Scientist: The target is cytidine deaminase: MAETEPAETASDEELLELARAARTGAYAPYSSFRVGAALGTADGRVFTGANVENASMPAGVCAERVAVPQAIMAGATELMVIAVAGDGDGPCLPCGICRQVLYEFSPALRVLATGVSGATAEFVLEHDLLPNAFGPADLR

The starting nanobody, numbered sequentially along its chain, is: EVKLVESGGGLVQPGGSLRLSCAASGSSFSVEVMGWYRQTPGKQRDLVADIAIGGNTDYGDSVKGRFTISRDNTKNTVYLQMNSLKPEDTAVYYCYGLFSGRGLYWGQGTQVTVSS

Here is the predicted structure of the unmutated complex.
């Protein structure tokens, strides 16, 4: 059996586990609220991120905004699903900026959200989280 | 190819100590997060402890204060010092490592048994 990497995608449960694990890498000294993200792309790769806060809060970077650029720079531009896990009890949803960043590349993106309780929720970005969004088609 | 090689499990009396180690090998790499989950039969895996390359740690509630995780980034090796062991700590301990762009890798598991 070779180490051939077929185009297998991680399961939803695997992505949620990856997102939870990614939280440990967060830099969150100001809020003490860690978020992890695991982004699955069509070619089967997974890119992770965790929030990186800044003393100038607008300069902070959300977990999703750490993960997406890695995928894009690696040429994995078709984003299929992102799992987001936060330190709160319930599902941790992407913020508005992150919804727009995700929409740029994948309006139909599935978003899996979870928290410390283990409860999960699933959304479709353009339908549930950012309906009627401004996107690339509006500039072409 | 990434491999995670665990060592240090075994049988120990209540109140005793064990030290687990897990080395990532098989590539030149940075391992973003390394650590352990544990599993008893019929239950889901529970976080024991993990540690990020920058030194941040996370611990499961039931082990906090008794277990200490550390890592040597030059060897891509993580260590779990387990003190004040209880029968409830009996489980298979799975090392794991998170590699951005590749995913999460698991070791084969090592049995830790706390029994008199």
């Amino acid at each position: 059996m070779a180490e051939t990497e077929p185009a297998e995608t991680a399961s939803d449960e695997e992505l949620l586990e990856l997102a939870r694990a990614a939280r440990t890498g967060a830099y969150a000294p100001y809020s003490s609220f860690r978020v992890g993200a695991a982004l699955g792309t069509a070619d089967g790769r997974v890119f992770t991120g965790a929030n990186v806060e800044n003393a100038s809060m607008p300069a902070g970077v959300c977990a999703e905004r750490v993960a997406v650029p890695q995928a894009i720079m690696a040429g994995a531009t078709e984003l299929m699903v992102i799992a987001v896990a936060g330190d709160g009890d319930g599902p941790c949803l992407p913020c508005g900026i992150c919804r727009q960043v995700l929409y740029e590349f994948s309006p139909a993106l599935r978003v899996l959200a979870t928290g410390v309780s283990g409860a999960t929720a699933e959304f479709v970005l353009e339908h549930d989280l950012l309906p009627n969004a401004f996107g690339p088609a509006d500039l072409r | 190819e990434v491999k995670l090689v665990e060592s240090g499990g075994g049988l120990v009396q209540p109140g005793g100590s064990l030290r687990l180690s897990c080395a990532a090998s098989g590539s030149s790499f940075s391992v973003e997060v390394m650590g352990w989950y544990r599993q008893t039969p019929g239950k889901q895996r529970d976080l024991v402890a993990d540690i990020a390359i920058g030194g941040n740690t996370d611990y499961g509630d039931s082990v906090k204060g008794r277990f200490t995780i550390s890592r040597d980034n030059t060897k891509n090796t993580v260590y779990l010092q387990m003190n004040s062991l209880k029968p409830e700590d009996t489980a298979v301990y799975y090392c794991y490592g998170l590699f951005s762009g590749r995913g999460l890798y698991w070791g084969q598991g090592t049995q830790v048994t706390v029994s008199s």

Colleague: All structures and binding outcomes here are computed, not measured.

Scientist: What does A52D do in the binder's CDR2?

Colleague: It makes a poorer predicted binder than the starting design. A small methyl side chain becomes a charged carboxylate, but neither version has a reliable placement on the target, so contacts cannot explain the difference. The starting design remains the incumbent.

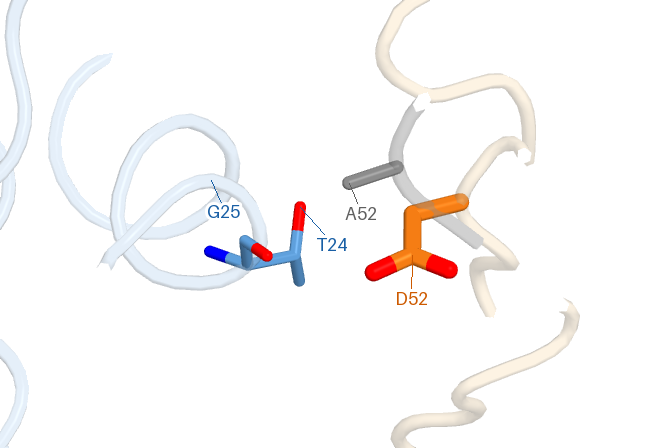
Close-up of A52D near target T24 and G25, with the old side chain gray, the new one orange and target residues blue. Each close-up shows one of several predicted models, with close polar atoms joined by dashes; a bond that most other predictions lack is treated as absent in the text.

Scientist: What about A52S, together with L104I in CDR3?

Colleague: That candidate comes out behind in the prediction and is dropped. Serine adds a hydroxyl, while isoleucine moves the side chain's branch closer to the backbone. The binding mode is still uncertain, and the two effects cannot be separated.

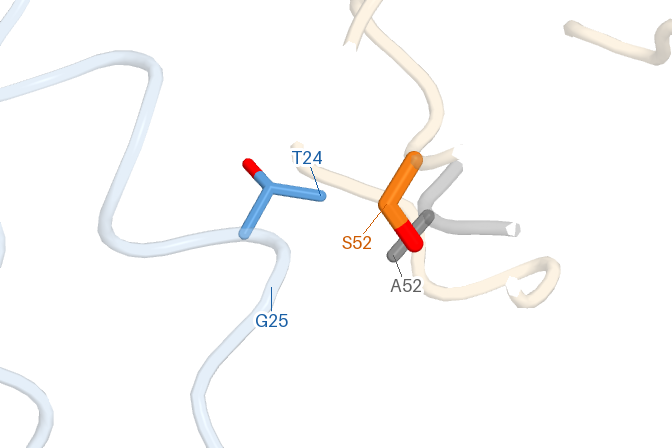
Close-up of A52S with target T24 and G25.

Scientist: How do D50H and I51S in CDR2 fare with L98Y in CDR3?

Colleague: Predicted affinity decreases, so the incumbent stays. The candidate trades an acid for an imidazole ring, a hydrophobic side chain for a small polar one, and leucine for a larger aromatic. There is no dependable model of the complex to show which matters.

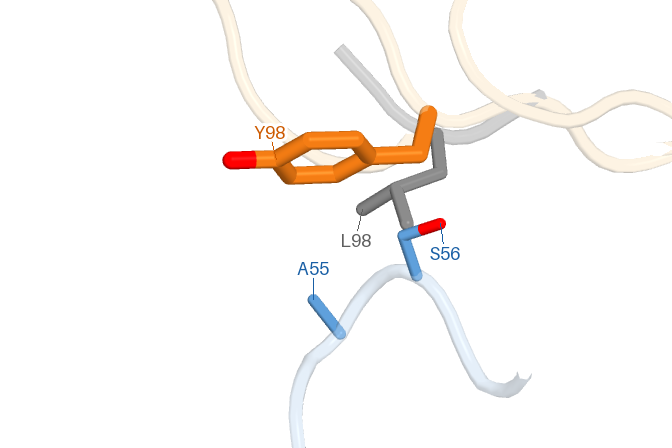
Close-up of L98Y with target A55 and S56, the old binder laid onto the new pose.

Scientist: And D50Q with G101S and G103P in CDR3?

Colleague: The combination is predicted to be deleterious and is set aside. Glutamine removes a charge, and replacing the glycines restricts the shapes CDR3 can adopt. Whether either matters at the interface is unclear, because the docking remains unresolved.

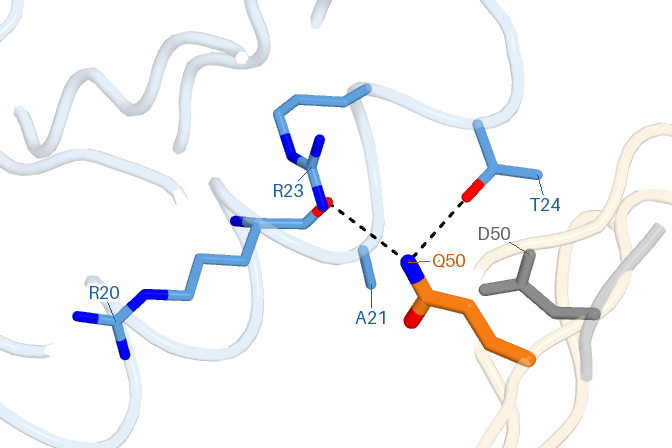
Close-up of D50Q with target R20, A21, R23 and T24.

Scientist: Suppose we take T57Q and D58A in CDR2, plus G101D.

Colleague: This is a poorer predicted binder, and the starting design stays. CDR2 gains a longer polar side chain and loses an acid, while CDR3 gains an acid. Again, there are no trustworthy contacts to interpret.

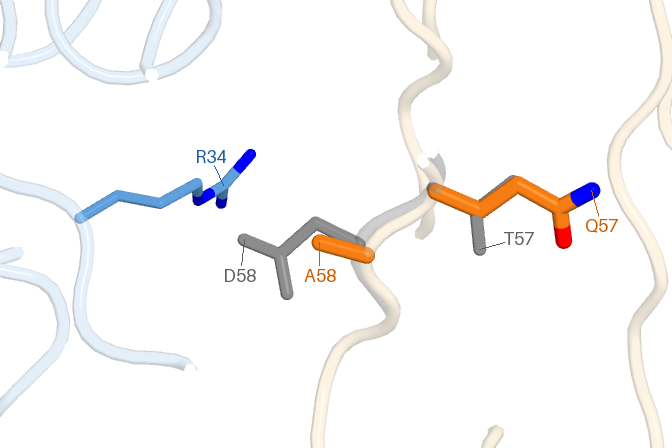
Close-up of D58A and T57Q with target R34, the old binder laid onto the new pose.

Scientist: What happens with L104W on its own?

Colleague: Predicted affinity increases greatly, and this becomes the incumbent. With leucine, the binder has no well-defined position. With tryptophan, it settles onto the target, and W104 lies against E17, L18 and A21 on a target helix. The broad indole ring probably covers that patch, including the nonpolar stem of the glutamate, as a smaller aliphatic side chain cannot.

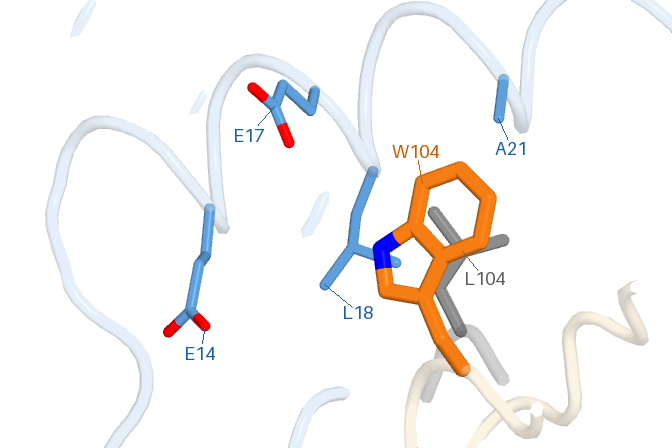
Close-up of L104W with target E14, E17, L18 and A21.

Scientist: With W104 in place, what does D50S do?

Colleague: It comes out behind in the prediction, so D50 stays. The aspartate both hydrogen-bonds to target T24 and rests against it. Serine keeps a hydrogen bond but loses the packing. Elsewhere, binder L98 loses contact with target A21, while binder N56 gains a hydrogen bond to the T24 backbone. I infer that the shorter side chain fits this site less snugly.

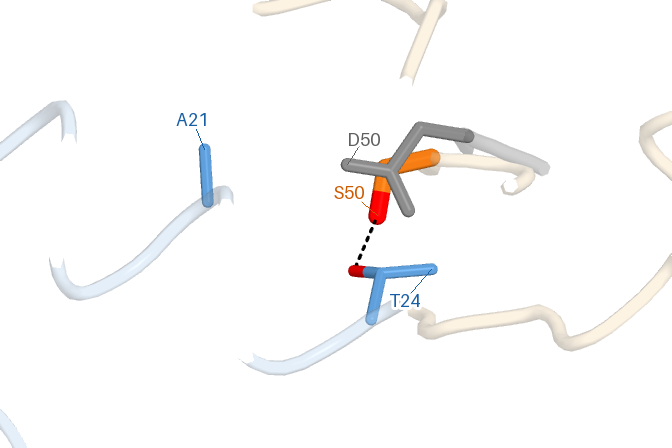
Close-up of D50S with target A21 and T24.

Scientist: How about V33L in CDR1, N56F in CDR2 and S100E in CDR3?

Colleague: That is a much poorer predicted binder, and it is rejected. In the incumbent, V33 grazes target A21, T24 and G25, and N56 hydrogen-bonds to the backbone of target A26. Binder S100 hydrogen-bonds to target Q70 and the T48 backbone. The candidate no longer docks convincingly. Every replacement is larger, and phenylalanine's side chain cannot make asparagine's bond, but no single substitution can be blamed.

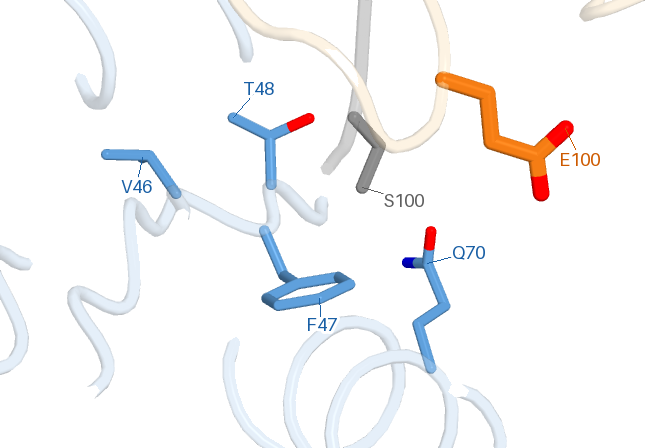
Close-up of S100E with target V46, F47, T48 and Q70, the variant laid onto the earlier design's pose.

Scientist: And N56L alone?

Colleague: Predicted affinity decreases sharply, with no reliable pose remaining, so N56 is retained. Leucine is close to asparagine in size but lacks the amide that hydrogen-bonds to the target's A26 backbone. That suggests this position needs a polar partner for the target's main chain, which phenylalanine would not supply either.

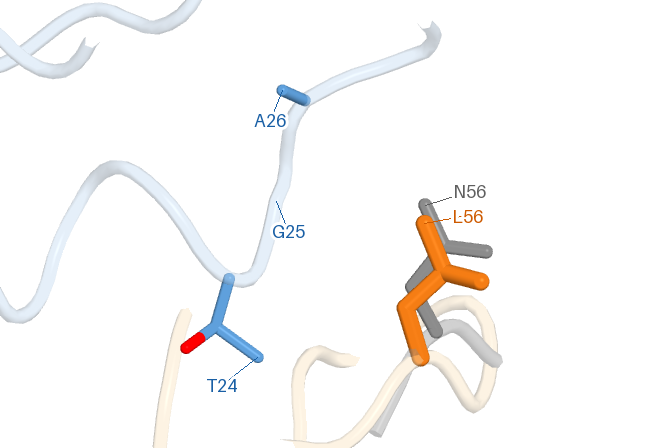
Close-up of N56L with target T24, G25 and A26.

Scientist: What about D50T with S100H?

Colleague: The pair is predicted to be strongly deleterious and is discarded. The defined binding mode disappears, and with it the hydrogen bonds from D50 to target T24 and from S100 to target T48 and Q70. Both replacements can form hydrogen bonds, but threonine branches near the backbone and histidine is much bulkier than serine. Either could spoil the geometry.

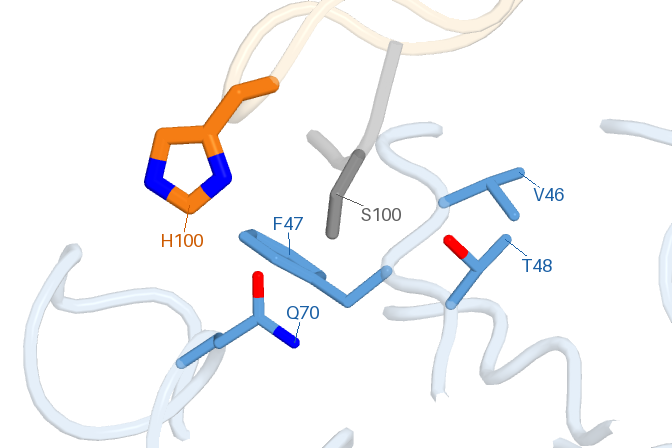
Close-up of S100H with target V46, F47, T48 and Q70.

Scientist: What does G54N do in CDR2?

Colleague: It comes out ahead in the prediction and becomes the incumbent. Glycine makes no persistent contact with the target, whereas asparagine hydrogen-bonds to the backbone of target G25, at the end of the helix. Helix ends often leave backbone groups available to an amide. The binder also shifts position, so the new bond may be only part of the explanation.

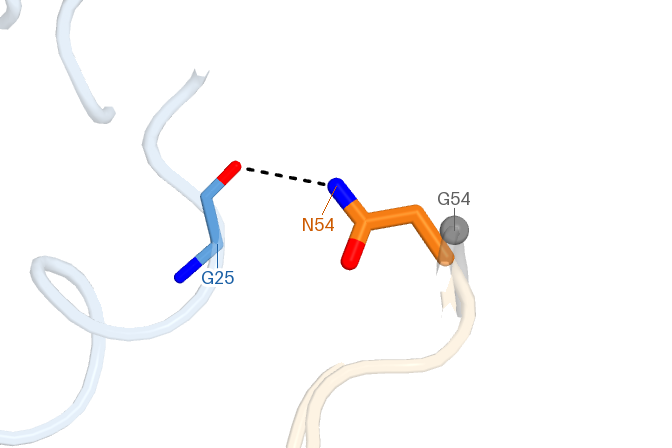
Close-up of G54N with target G25.

Scientist: How does E32T in CDR1 fare with S100A and G103F?

Colleague: Predicted affinity decreases, and the incumbent stands. E32 hydrogen-bonds to target T48, while T32 makes no lasting contact. S100 loses its packing against T48 and its bonds to T48 and Q70, leaving A100 just brushing target V46. Position 103 trades a glancing contact with V46 for one with target P6.

The binder also moves. Its Y96 leaves target A21, and its L98 leaves target A22 and T48. In exchange, its T57 backbone hydrogen-bonds to target R34, its D58 forms a salt bridge with target R23, and its R102 meets target A10. Those gains apparently do not offset the losses.

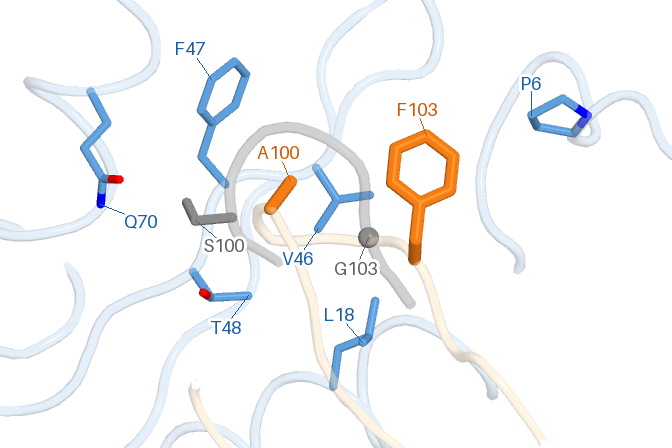
Close-up of S100A and G103F with target P6, L18, V46, F47, T48 and Q70.

Scientist: And S100V by itself?

Colleague: It falls far behind in the prediction, so serine stays. Valine has no hydroxyl. It gives up serine's bonds and packing at target T48 and Q70, and only skims Q70. Neighboring binder G101 also loses its backbone-to-backbone hydrogen bond with target V46. Binder Y94 and Q108 pick up contacts with target M1 and E3, evidently without compensating.

Alongside the alanine, glutamate and histidine candidates, this suggests that position 100 needs to be both small and polar, though only valine is tested alone.

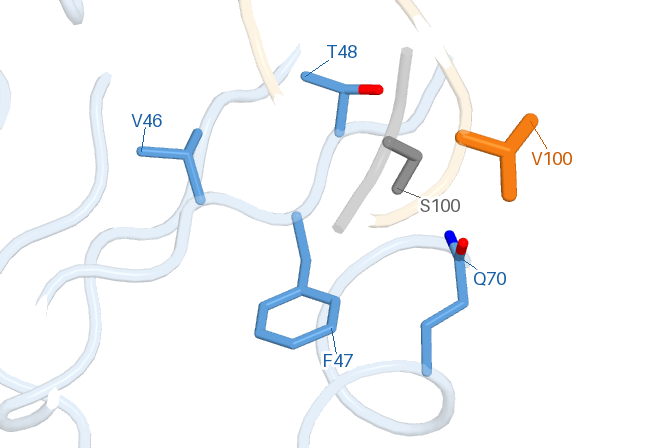
Close-up of S100V with target V46, F47, T48 and Q70.

Scientist: What happens with I51E, A52L and G101Y?

Colleague: The result is a far poorer predicted binder, which is not kept. In the incumbent, I51 lightly touches target T24, A52 sits against it, and G101 pairs its backbone with that of target V46. The candidate has no credible placement. Crowding from leucine or tyrosine is plausible, as is a penalty for the new charge, but these cannot be told apart.

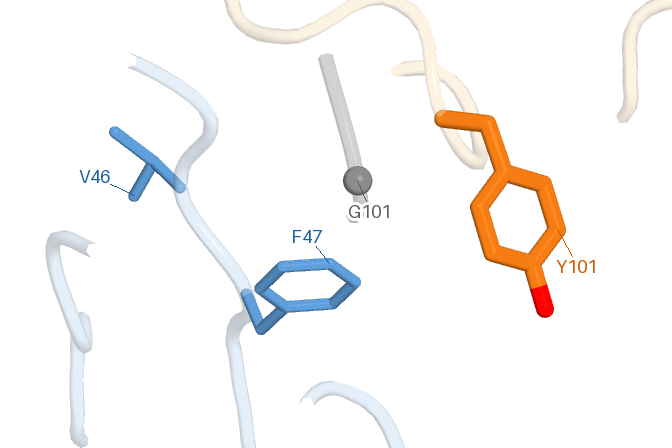
Close-up of G101Y with target V46 and F47, the variant laid onto the earlier design's pose.

Scientist: What about E32Y with Y96F in CDR3?

Colleague: Together they are predicted to be beneficial, making a new incumbent. Position 32 gives up its hydrogen bond to target T48. The tyrosine instead bonds to the backbone of target A22 and lies against A22 and G25, whose small size leaves room for a ring. F96 keeps the contact with target A21 and adds L18, a nonpolar setting that plausibly suits a ring without a hydroxyl. Binder W104 loses a contact with target E14. Either substitution, or both, could account for the gain.

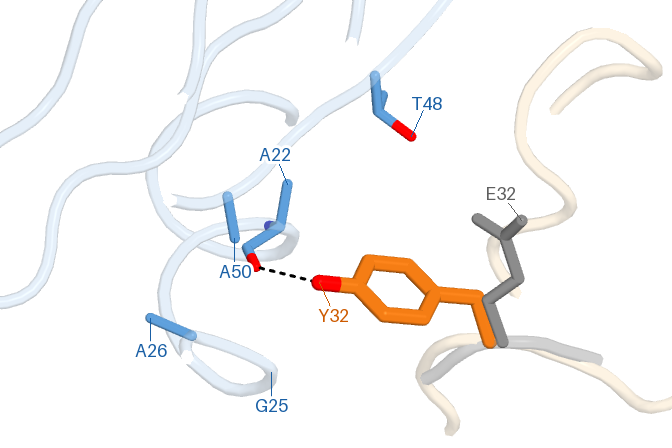
Close-up of E32Y with target A22, G25, A26, T48 and A50.

Scientist: And I53P in CDR2, with F99N and R102V in CDR3?

Colleague: Predicted affinity increases, and all three are carried forward. Positions 53 and 99 have no sustained target contact before or after, and position 102 loses a faint one with target V46. Elsewhere, binder V33 now packs against target A21 and binder D58 against target T24, while the binder's framework R45 forms a salt bridge with target E17. Binder Y32 loses its bond and packing at target A22 and G25.

The substituted residues' own contacts do not explain the gain. An indirect effect on loop shape is possible, since proline restricts the backbone.

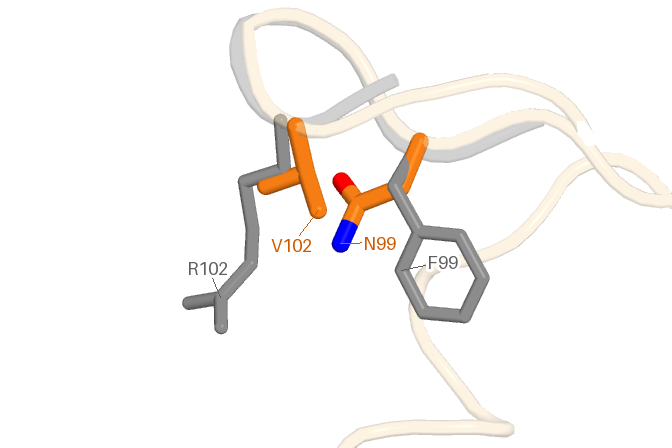
Close-up of R102V and F99N, with no target residue close enough to be drawn.

Scientist: Which design is best overall?

Colleague: That latest incumbent, carrying E32Y, I53P, G54N, Y96F, F99N, R102V and L104W. It has a confidently modelled interface and is a far better predicted binder than the start.

Its sequence is: EVKLVESGGGLVQPGGSLRLSCAASGSSFSVYVMGWYRQTPGKQRDLVADIAPNGNTDYGDSVKGRFTISRDNTKNTVYLQMNSLKPEDTAVYYCFGLNSGVGWYWGQGTQVTVSS

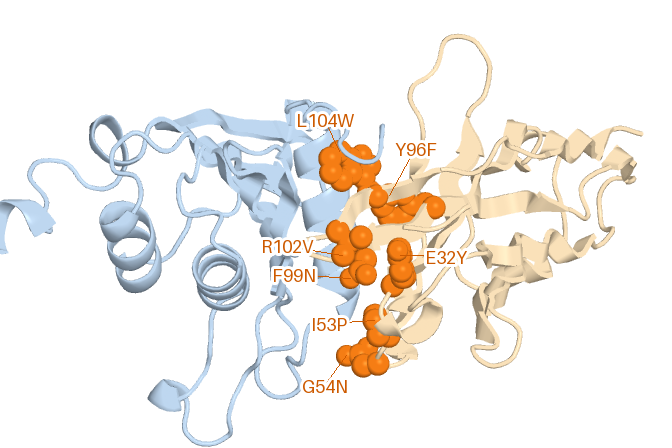
The whole final complex, with the target pale blue, the binder pale orange and side chains that differ from the start as orange spheres.

Scientist: So what does this target want from a binder?

Colleague: The predictions favor nonpolar cover around target L18 and A21. A large aromatic at binder position 104 has the clearest support, and in the final model W104 touches target A10, L18 and V46. Binder V33, F96 and L98 complete that cover.

Around target T24 to A26, they favor compact, mostly polar CDR2 side chains. D50 bonds to T24, A52 rests against it, and the N54 and N56 amides bond to the target backbone. Along the target strand, they favor a small hydroxyl at binder position 100, reaching T48 and Q70, beside G101 pairing with the V46 backbone. Salt bridges from binder R45 to target E17 and from binder D58 to target R34 add to the modelled interface, though neither is tested in isolation.

The predictions argue against shortening D50 to serine and against hydrophobic replacements for N56 or S100. Extra bulk at positions 52 and 101 also looks risky, although with the binder docked that evidence comes only from combined substitutions.